The target was a cysteine-rich CPCC domain-containing protein from Streptomyces.

Target sequence: MRSVEDEDVCRVCGYTDGSQFFEDTWPTHIICDCCGWESGTQALGLEGTREYRGLWLGQGAEWFSRGARPKDRDVLEQVRNIPAHSR

Starting minibinder: DEEEEREEELKEYFEILKILAESVLSPGEAKELTEEFDDLDYKENARKFYDFLVAYYEDNAPDNPFMARYIKFAGKLIEEMIEEVEEIEEEQ

Co-folded model of the target and the binder:
Amino acid sequence: MRSVEDEDVCRVCGYTDGSQFFEDTWPTHIICDCCGWESGTQALGLEGTREYRGLWLGQGAEWFSRGARPKDRDVLEQVRNIPAHSR
Amino acid sequence: DEEEEREEELKEYFEILKILAESVLSPGEAKELTEEFDDLDYKENARKFYDFLVAYYEDNAPDNPFMARYIKFAGKLIEEMIEEVEEIEEEQ
Repeated sequence: MRSVEDEDVCRVCGYTDGSQFFEDTWPTHIICDCCGWESGTQALGLEGTREYRGLWLGQGAEWFSRGARPKDRDVLEQVRNIPAHSR
Repeated sequence: DEEEEREEELKEYFEILKILAESVLSPGEAKELTEEFDDLDYKENARKFYDFLVAYYEDNAPDNPFMARYIKFAGKLIEEMIEEVEEIEEEQ
């Protein structure tokens, strides 16, 4: 089975604002506003993704980007949104 | 069917516990822990997970400040999940 070519949900924390982290299977190098994960550069593969997520959770699931934080942020909703292939 | 919807919502909390376990433990340890969960008793599953994390920390990294913060945060998420489960049960 072929993987999904586009991804607009952060593999680490489940956050999305519609921006694509991957297009046509290629990383866009966009940095997640929530956890700071950059597609194509950090936490490559499942083990690395889980390790980065553990670090992010261990710091208290802090918001990374200044000034982009959603007003009604819900960490549990974000965790539920993590793509199945990255859990 | 409302019972099926409620059960589906409660299963999402089971998945959250699994995600938390897999972020701290090796894949084999996480699988063994989550396989002991009772799908119908999400509060007991949350208690088992928290107790496991505390014991794991005490055995492997008793003075690691990163693990102490992780356990505190995981405990907070578990408490929030229990409160949400109780609200769902009260809204019958």

All structures and binding outcomes described here were computed, not measured.

Round 1 made the binder mutation E80I, which was expected to reduce affinity, so the starting design remained the reference. E80, on helix 4, had only grazed target L76, too little contact to explain the loss. The variant could not be placed reliably on the target, leaving the isoleucine's contacts unknown.

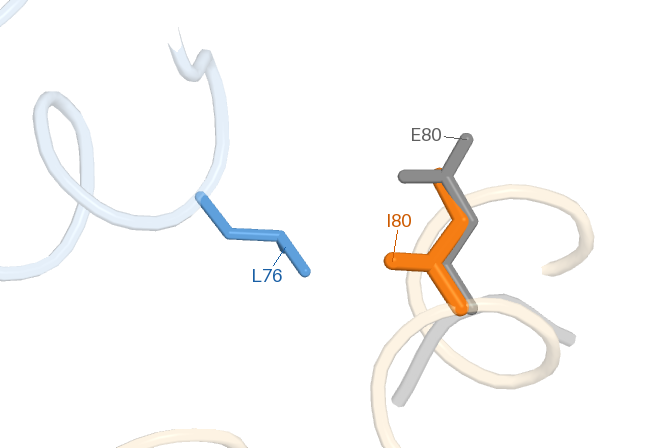
E80I near target L76, overlaid on the reference pose, with the old side chain gray, the new one orange and target residues blue. Throughout, dashed lines are the polar contacts of just the one model drawn; the text goes by what most predictions agree on, which may be fewer bonds.

In round 2, S23Y+Y70L was predicted to destabilize the complex and was dropped. S23 on helix 1 had rested against target R53, and Y70 on helix 4 against target L57 and G58. No dependable binding mode emerged. Tyrosine may have crowded the first site, or leucine covered too little of the second.

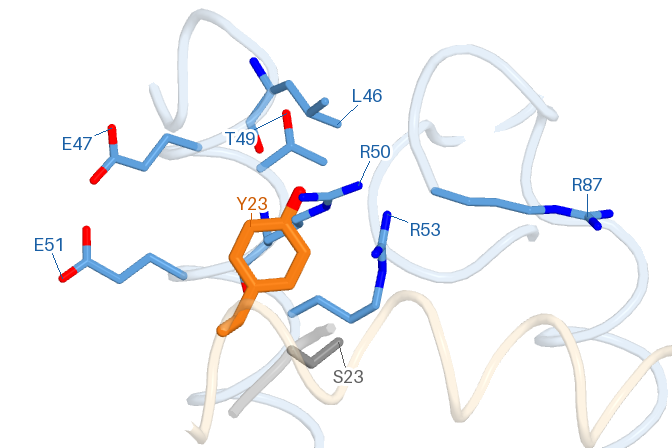
S23Y overlaid on the reference pose, with target residues including R50, R53 and R87.

With E15A+L77Q in round 3, the modelled interaction got weaker, and the reference stood. E15 on helix 1 had formed a salt bridge with target R87, while L77 on helix 4 had leaned on target L76. The new geometry was uncertain, but losing the charge or making the leucine site polar could each have hurt.

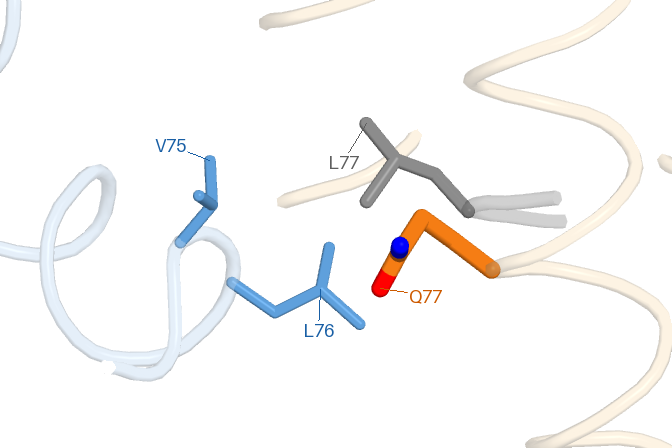
L77Q beside target V75 and L76.

Round 4's F66I+M81I was computed to be unfavorable and was set aside. On helix 4, F66 had lain against target L55 and G58, whereas M81 had no consistent partner. Losing the aromatic contact was a plausible cause, though the variant's placement was unclear and the mutations could not be separated.

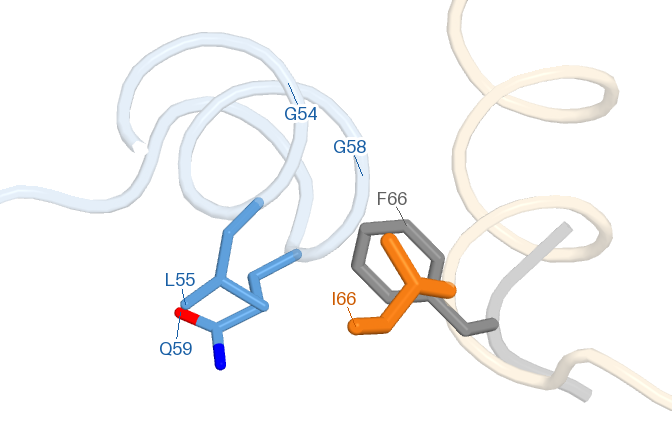
F66I with target G54, L55, G58 and Q59.

E15N alone, in round 5, was expected to reduce affinity and was not kept. Asparagine is shorter than glutamate and neutral, so it could not reproduce the salt bridge to target R87. That probably contributed, although the complex was too uncertain to inspect.

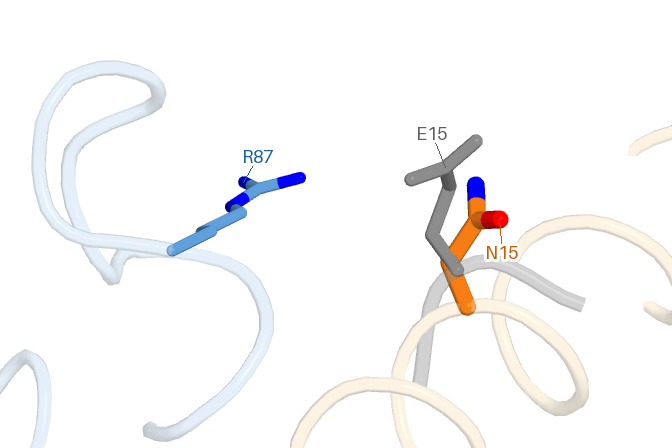
E15N near target R87.

Round 6 tried F66E, which was predicted to destabilize the complex and was discarded. Its position on the target was unresolved, but a carboxylate would be a poor substitute for a ring lying over target L55 and G58. Together with round 4, this suggested that the flat, nonpolar face was useful.

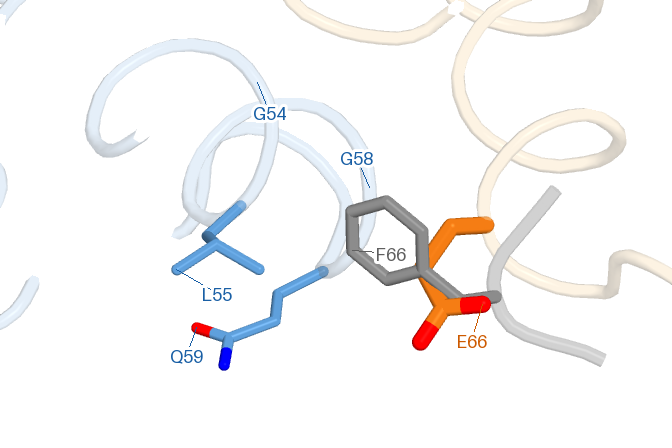
F66E facing target G54, L55, G58 and Q59.

The modelled interaction weakened with I16M+L77Y in round 7, leaving the reference unchanged. I16 on helix 1 had nestled among target L76, V79 and R80, and L77 had also met target L76. Both replacements were largely hydrophobic, so shape may have been the problem, but there was no trustworthy pose to check.

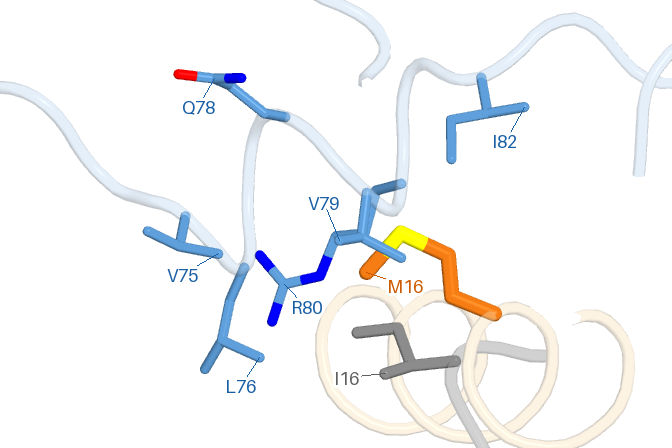
I16M overlaid on the reference pose, with target residues including L76, V79 and R80.

For round 8, L77E+E84Q was computed to be unfavorable and went no further. It put a charge where leucine had met target L76 and neutralized E84, the helix 4 partner in a salt bridge with target R80. Either could account for the result, and the new contacts were undetermined.

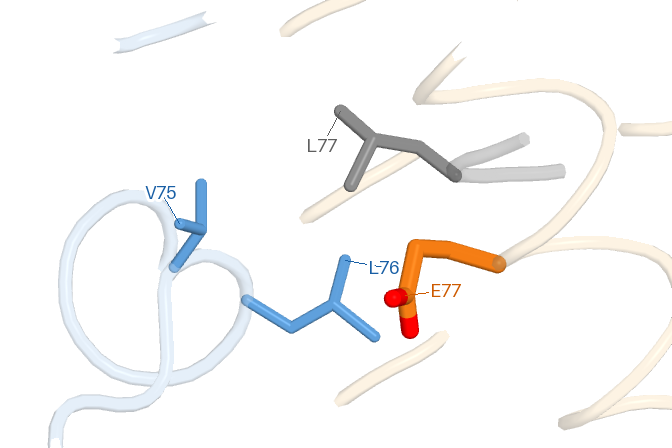
L77E overlaid on the reference pose near target V75 and L76.

Round 9 combined E15N+I19T, was expected to reduce affinity, and was dropped. I19 on helix 1 had touched target V79 and R87, and threonine offers less nonpolar surface. However, the variant lacked a clear binding mode, and E15N had already scored poorly alone, so the threonine's share was unknown.

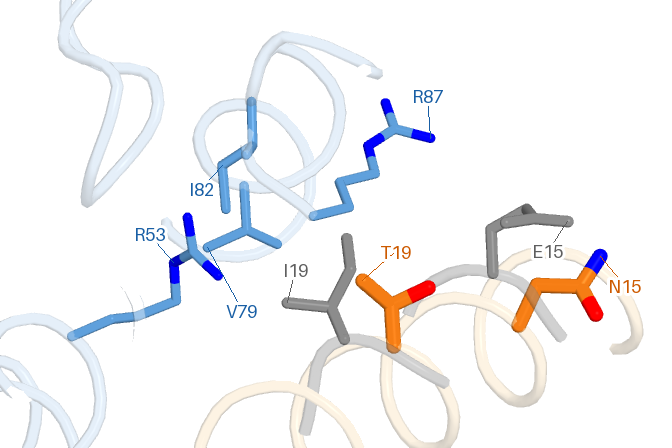
I19T and E15N with target R53, V79, I82 and R87.

P27A, in round 10, was predicted to destabilize the complex and was not retained. P27 on helix 2 had merely brushed target R50, and the variant could not be positioned with confidence. The contacts did not explain this, though proline may have helped hold the local backbone in shape.

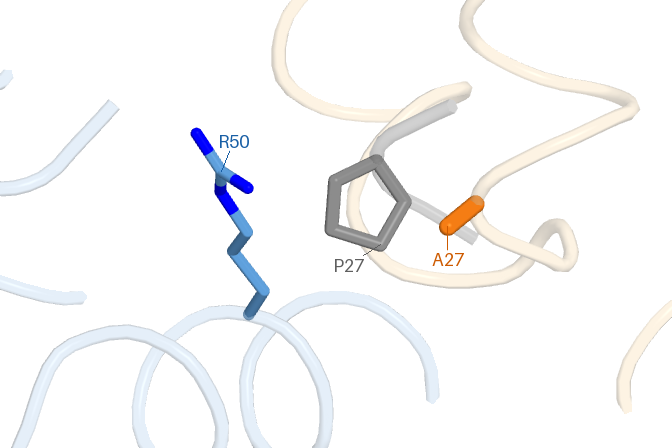
P27A overlaid on the reference pose near target R50.

In round 11, E15D+L20H made the modelled interaction weaker, so the starting design stayed in place. Aspartate kept the charge but may have been too short to reach target R87. Histidine brought polarity where L20, on helix 1, had met target L57. Without a settled pose, neither explanation could be confirmed.

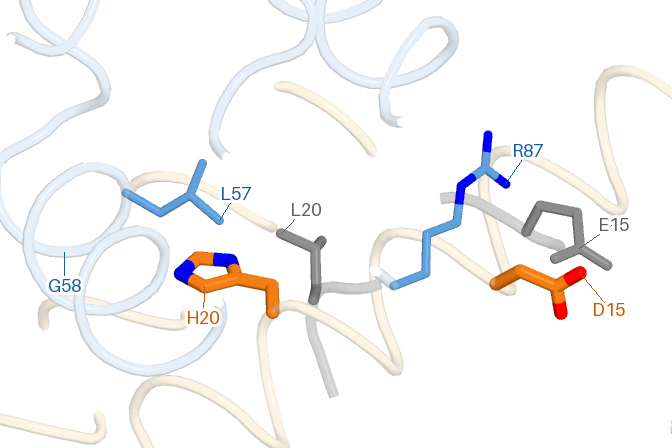
L20H and E15D with target L57, G58 and R87.

Round 12 introduced E22H+F73N, which was expected to enhance affinity and became the reference. On helix 1, H22 stayed against target R50, exchanging the glutamate's salt bridge for a hydrogen bond. On helix 4, F73 had covered target L57, G60 and A61, while N73 touched G60 and hydrogen-bonded to the backbone of G58.

Binder Y70 also gained contact with target G54, including a backbone hydrogen bond, and I19 reached target R53. Meanwhile, I16 lost its contact with target L76, and L20 loosened from target L57. Glycine leaves the backbone accessible, which may have suited these polar groups, but neither mutation could be credited alone.

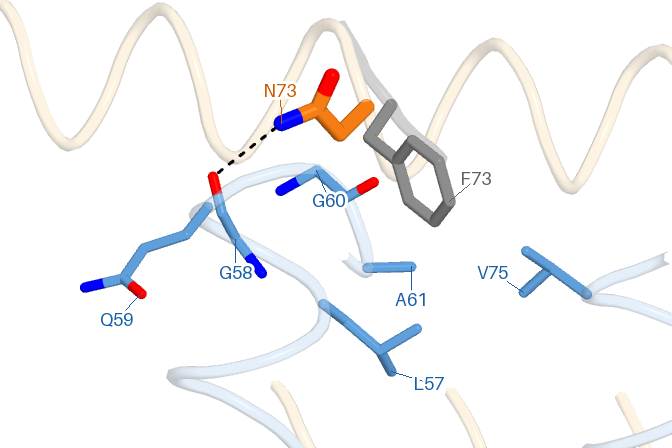
F73N with target residues including L57, G58, G60 and A61.

L20E+R69L, in round 13, was predicted to destabilize the complex severely and was discarded. L20 had only skimmed target L57, and R69 on helix 4 had only skimmed target G58. The variant had no reliable placement. A charge beside the target's leucine may have been costly, but such light contacts did not account for so large a drop.

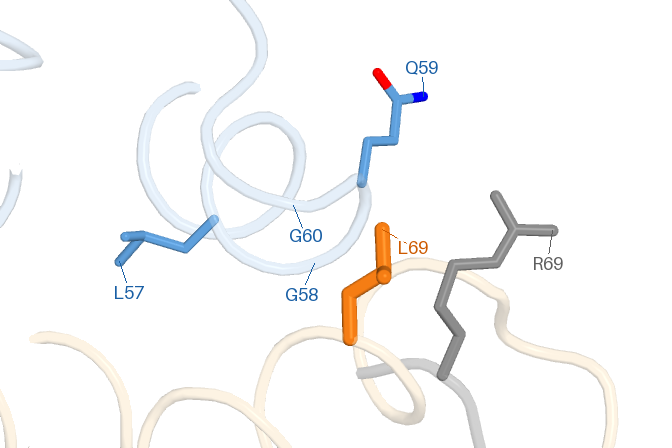
R69L overlaid on the reference pose with target L57, G58, Q59 and G60.

Round 14 brought I16E+M81D, which was computed to be unfavorable and was not kept. In the reference, I16 lay against target V79 and R80, and M81 now contacted target L76. The resulting pose was uncertain, but acids at these largely nonpolar contacts would probably have been costly to shield from water.

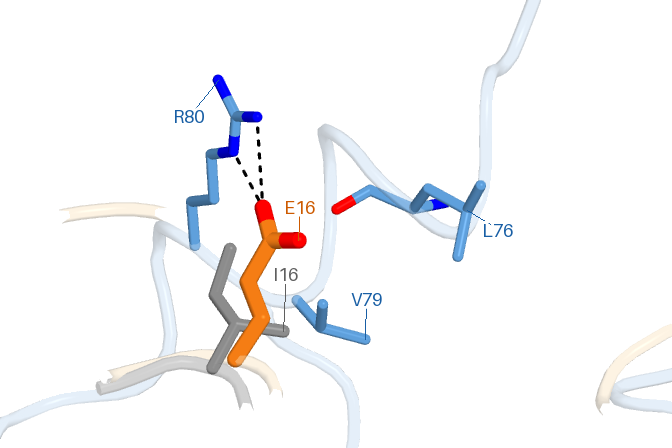
I16E with target L76, V79 and R80.

With M81I in round 15, the modelled interaction got much stronger, and this variant became the reference. Like methionine, isoleucine sat against target L76, but binder I16 also regained that residue and N73 settled against target G58. The stiffer, branched side chain may have seated both helices better. The same mutation had been part of round 4's unfavorable pair, suggesting that F66I or the earlier background had masked its benefit.

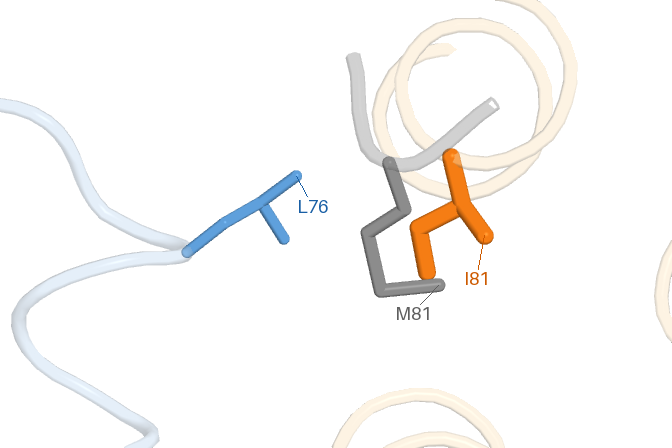
M81I beside target L76.

In round 16, G75M+E84R was expected to enhance affinity and was carried forward. E84 had by then lost any regular target contact, whereas R84 formed salt bridges with target D74 and E77 and lay against L76. Position 75 on helix 4 had no lasting target contact as either residue, although methionine could have steadied the helix.

Elsewhere, binder E12 gained contact with target R80, Y13 hydrogen-bonded to target E77, and Y70 reached target L55, while L77 lost target V75 and L76. The arginine's charge pairing was the more visible explanation, but it was never tested alone.

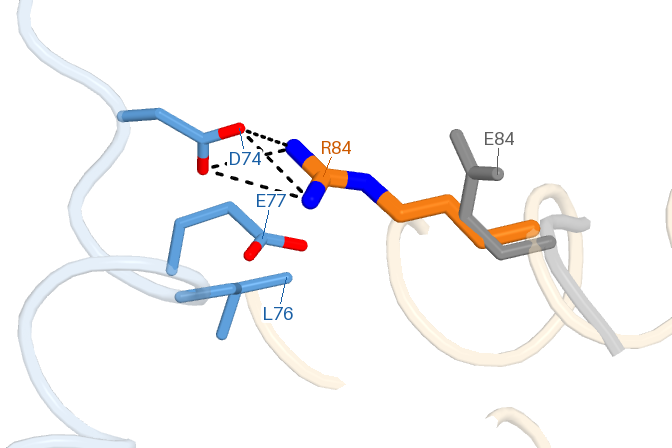
E84R with target D74, L76 and E77.

The best design overall carried E22H+F73N+G75M+M81I+E84R. Its interface was modelled with confidence, and it was predicted to bind much more strongly than the start.

Final sequence: DEEEEREEELKEYFEILKILAHSVLSPGEAKELTEEFDDLDYKENARKFYDFLVAYYEDNAPDNPFMARYIKNAMKLIEEIIERVEEIEEEQ

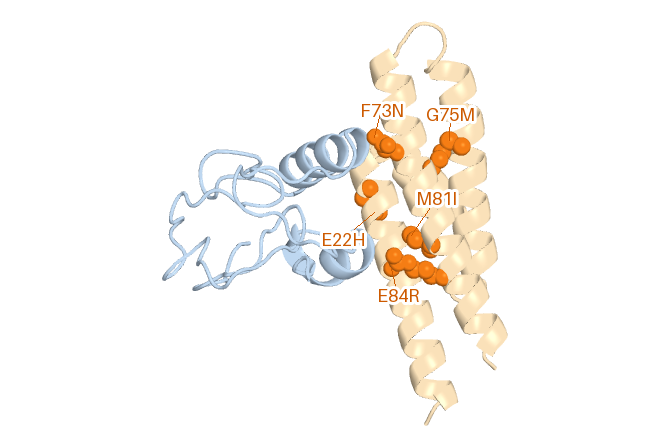
The final complex, with the target pale blue, the binder pale orange and the mutated side chains as orange spheres.

The predictions favored a binder that used helices 1 and 4 to cover the target's nonpolar patch. Branched hydrophobic side chains suited this job: I16 and I19 around target V79, L77 against target L57, and I81 against target L76, which had the clearest single-mutation support. The target's glycine-rich stretch suited binder Y70 across G54, L55 and G58, with N73 and R69 hydrogen-bonding to the backbone of G58 and Q59, respectively.

Around that patch, the models favored complementary charges: binder E12 with target R80, R69 with target E62, and R84 with target D74 and E77. Binder Y13, H22 and S23 added contacts to target E77, R50 and R53, respectively.

The predictions disfavored acidic or polar replacements at binder positions 16, 19, 20, 77 and 81, and a bulky residue at 23, though all were tested only in pairs. Replacing E15, P27, F66 or E80 singly also lowered predicted affinity in the starting design, so those residues were best left alone, even though only E80 was among the final interface contacts.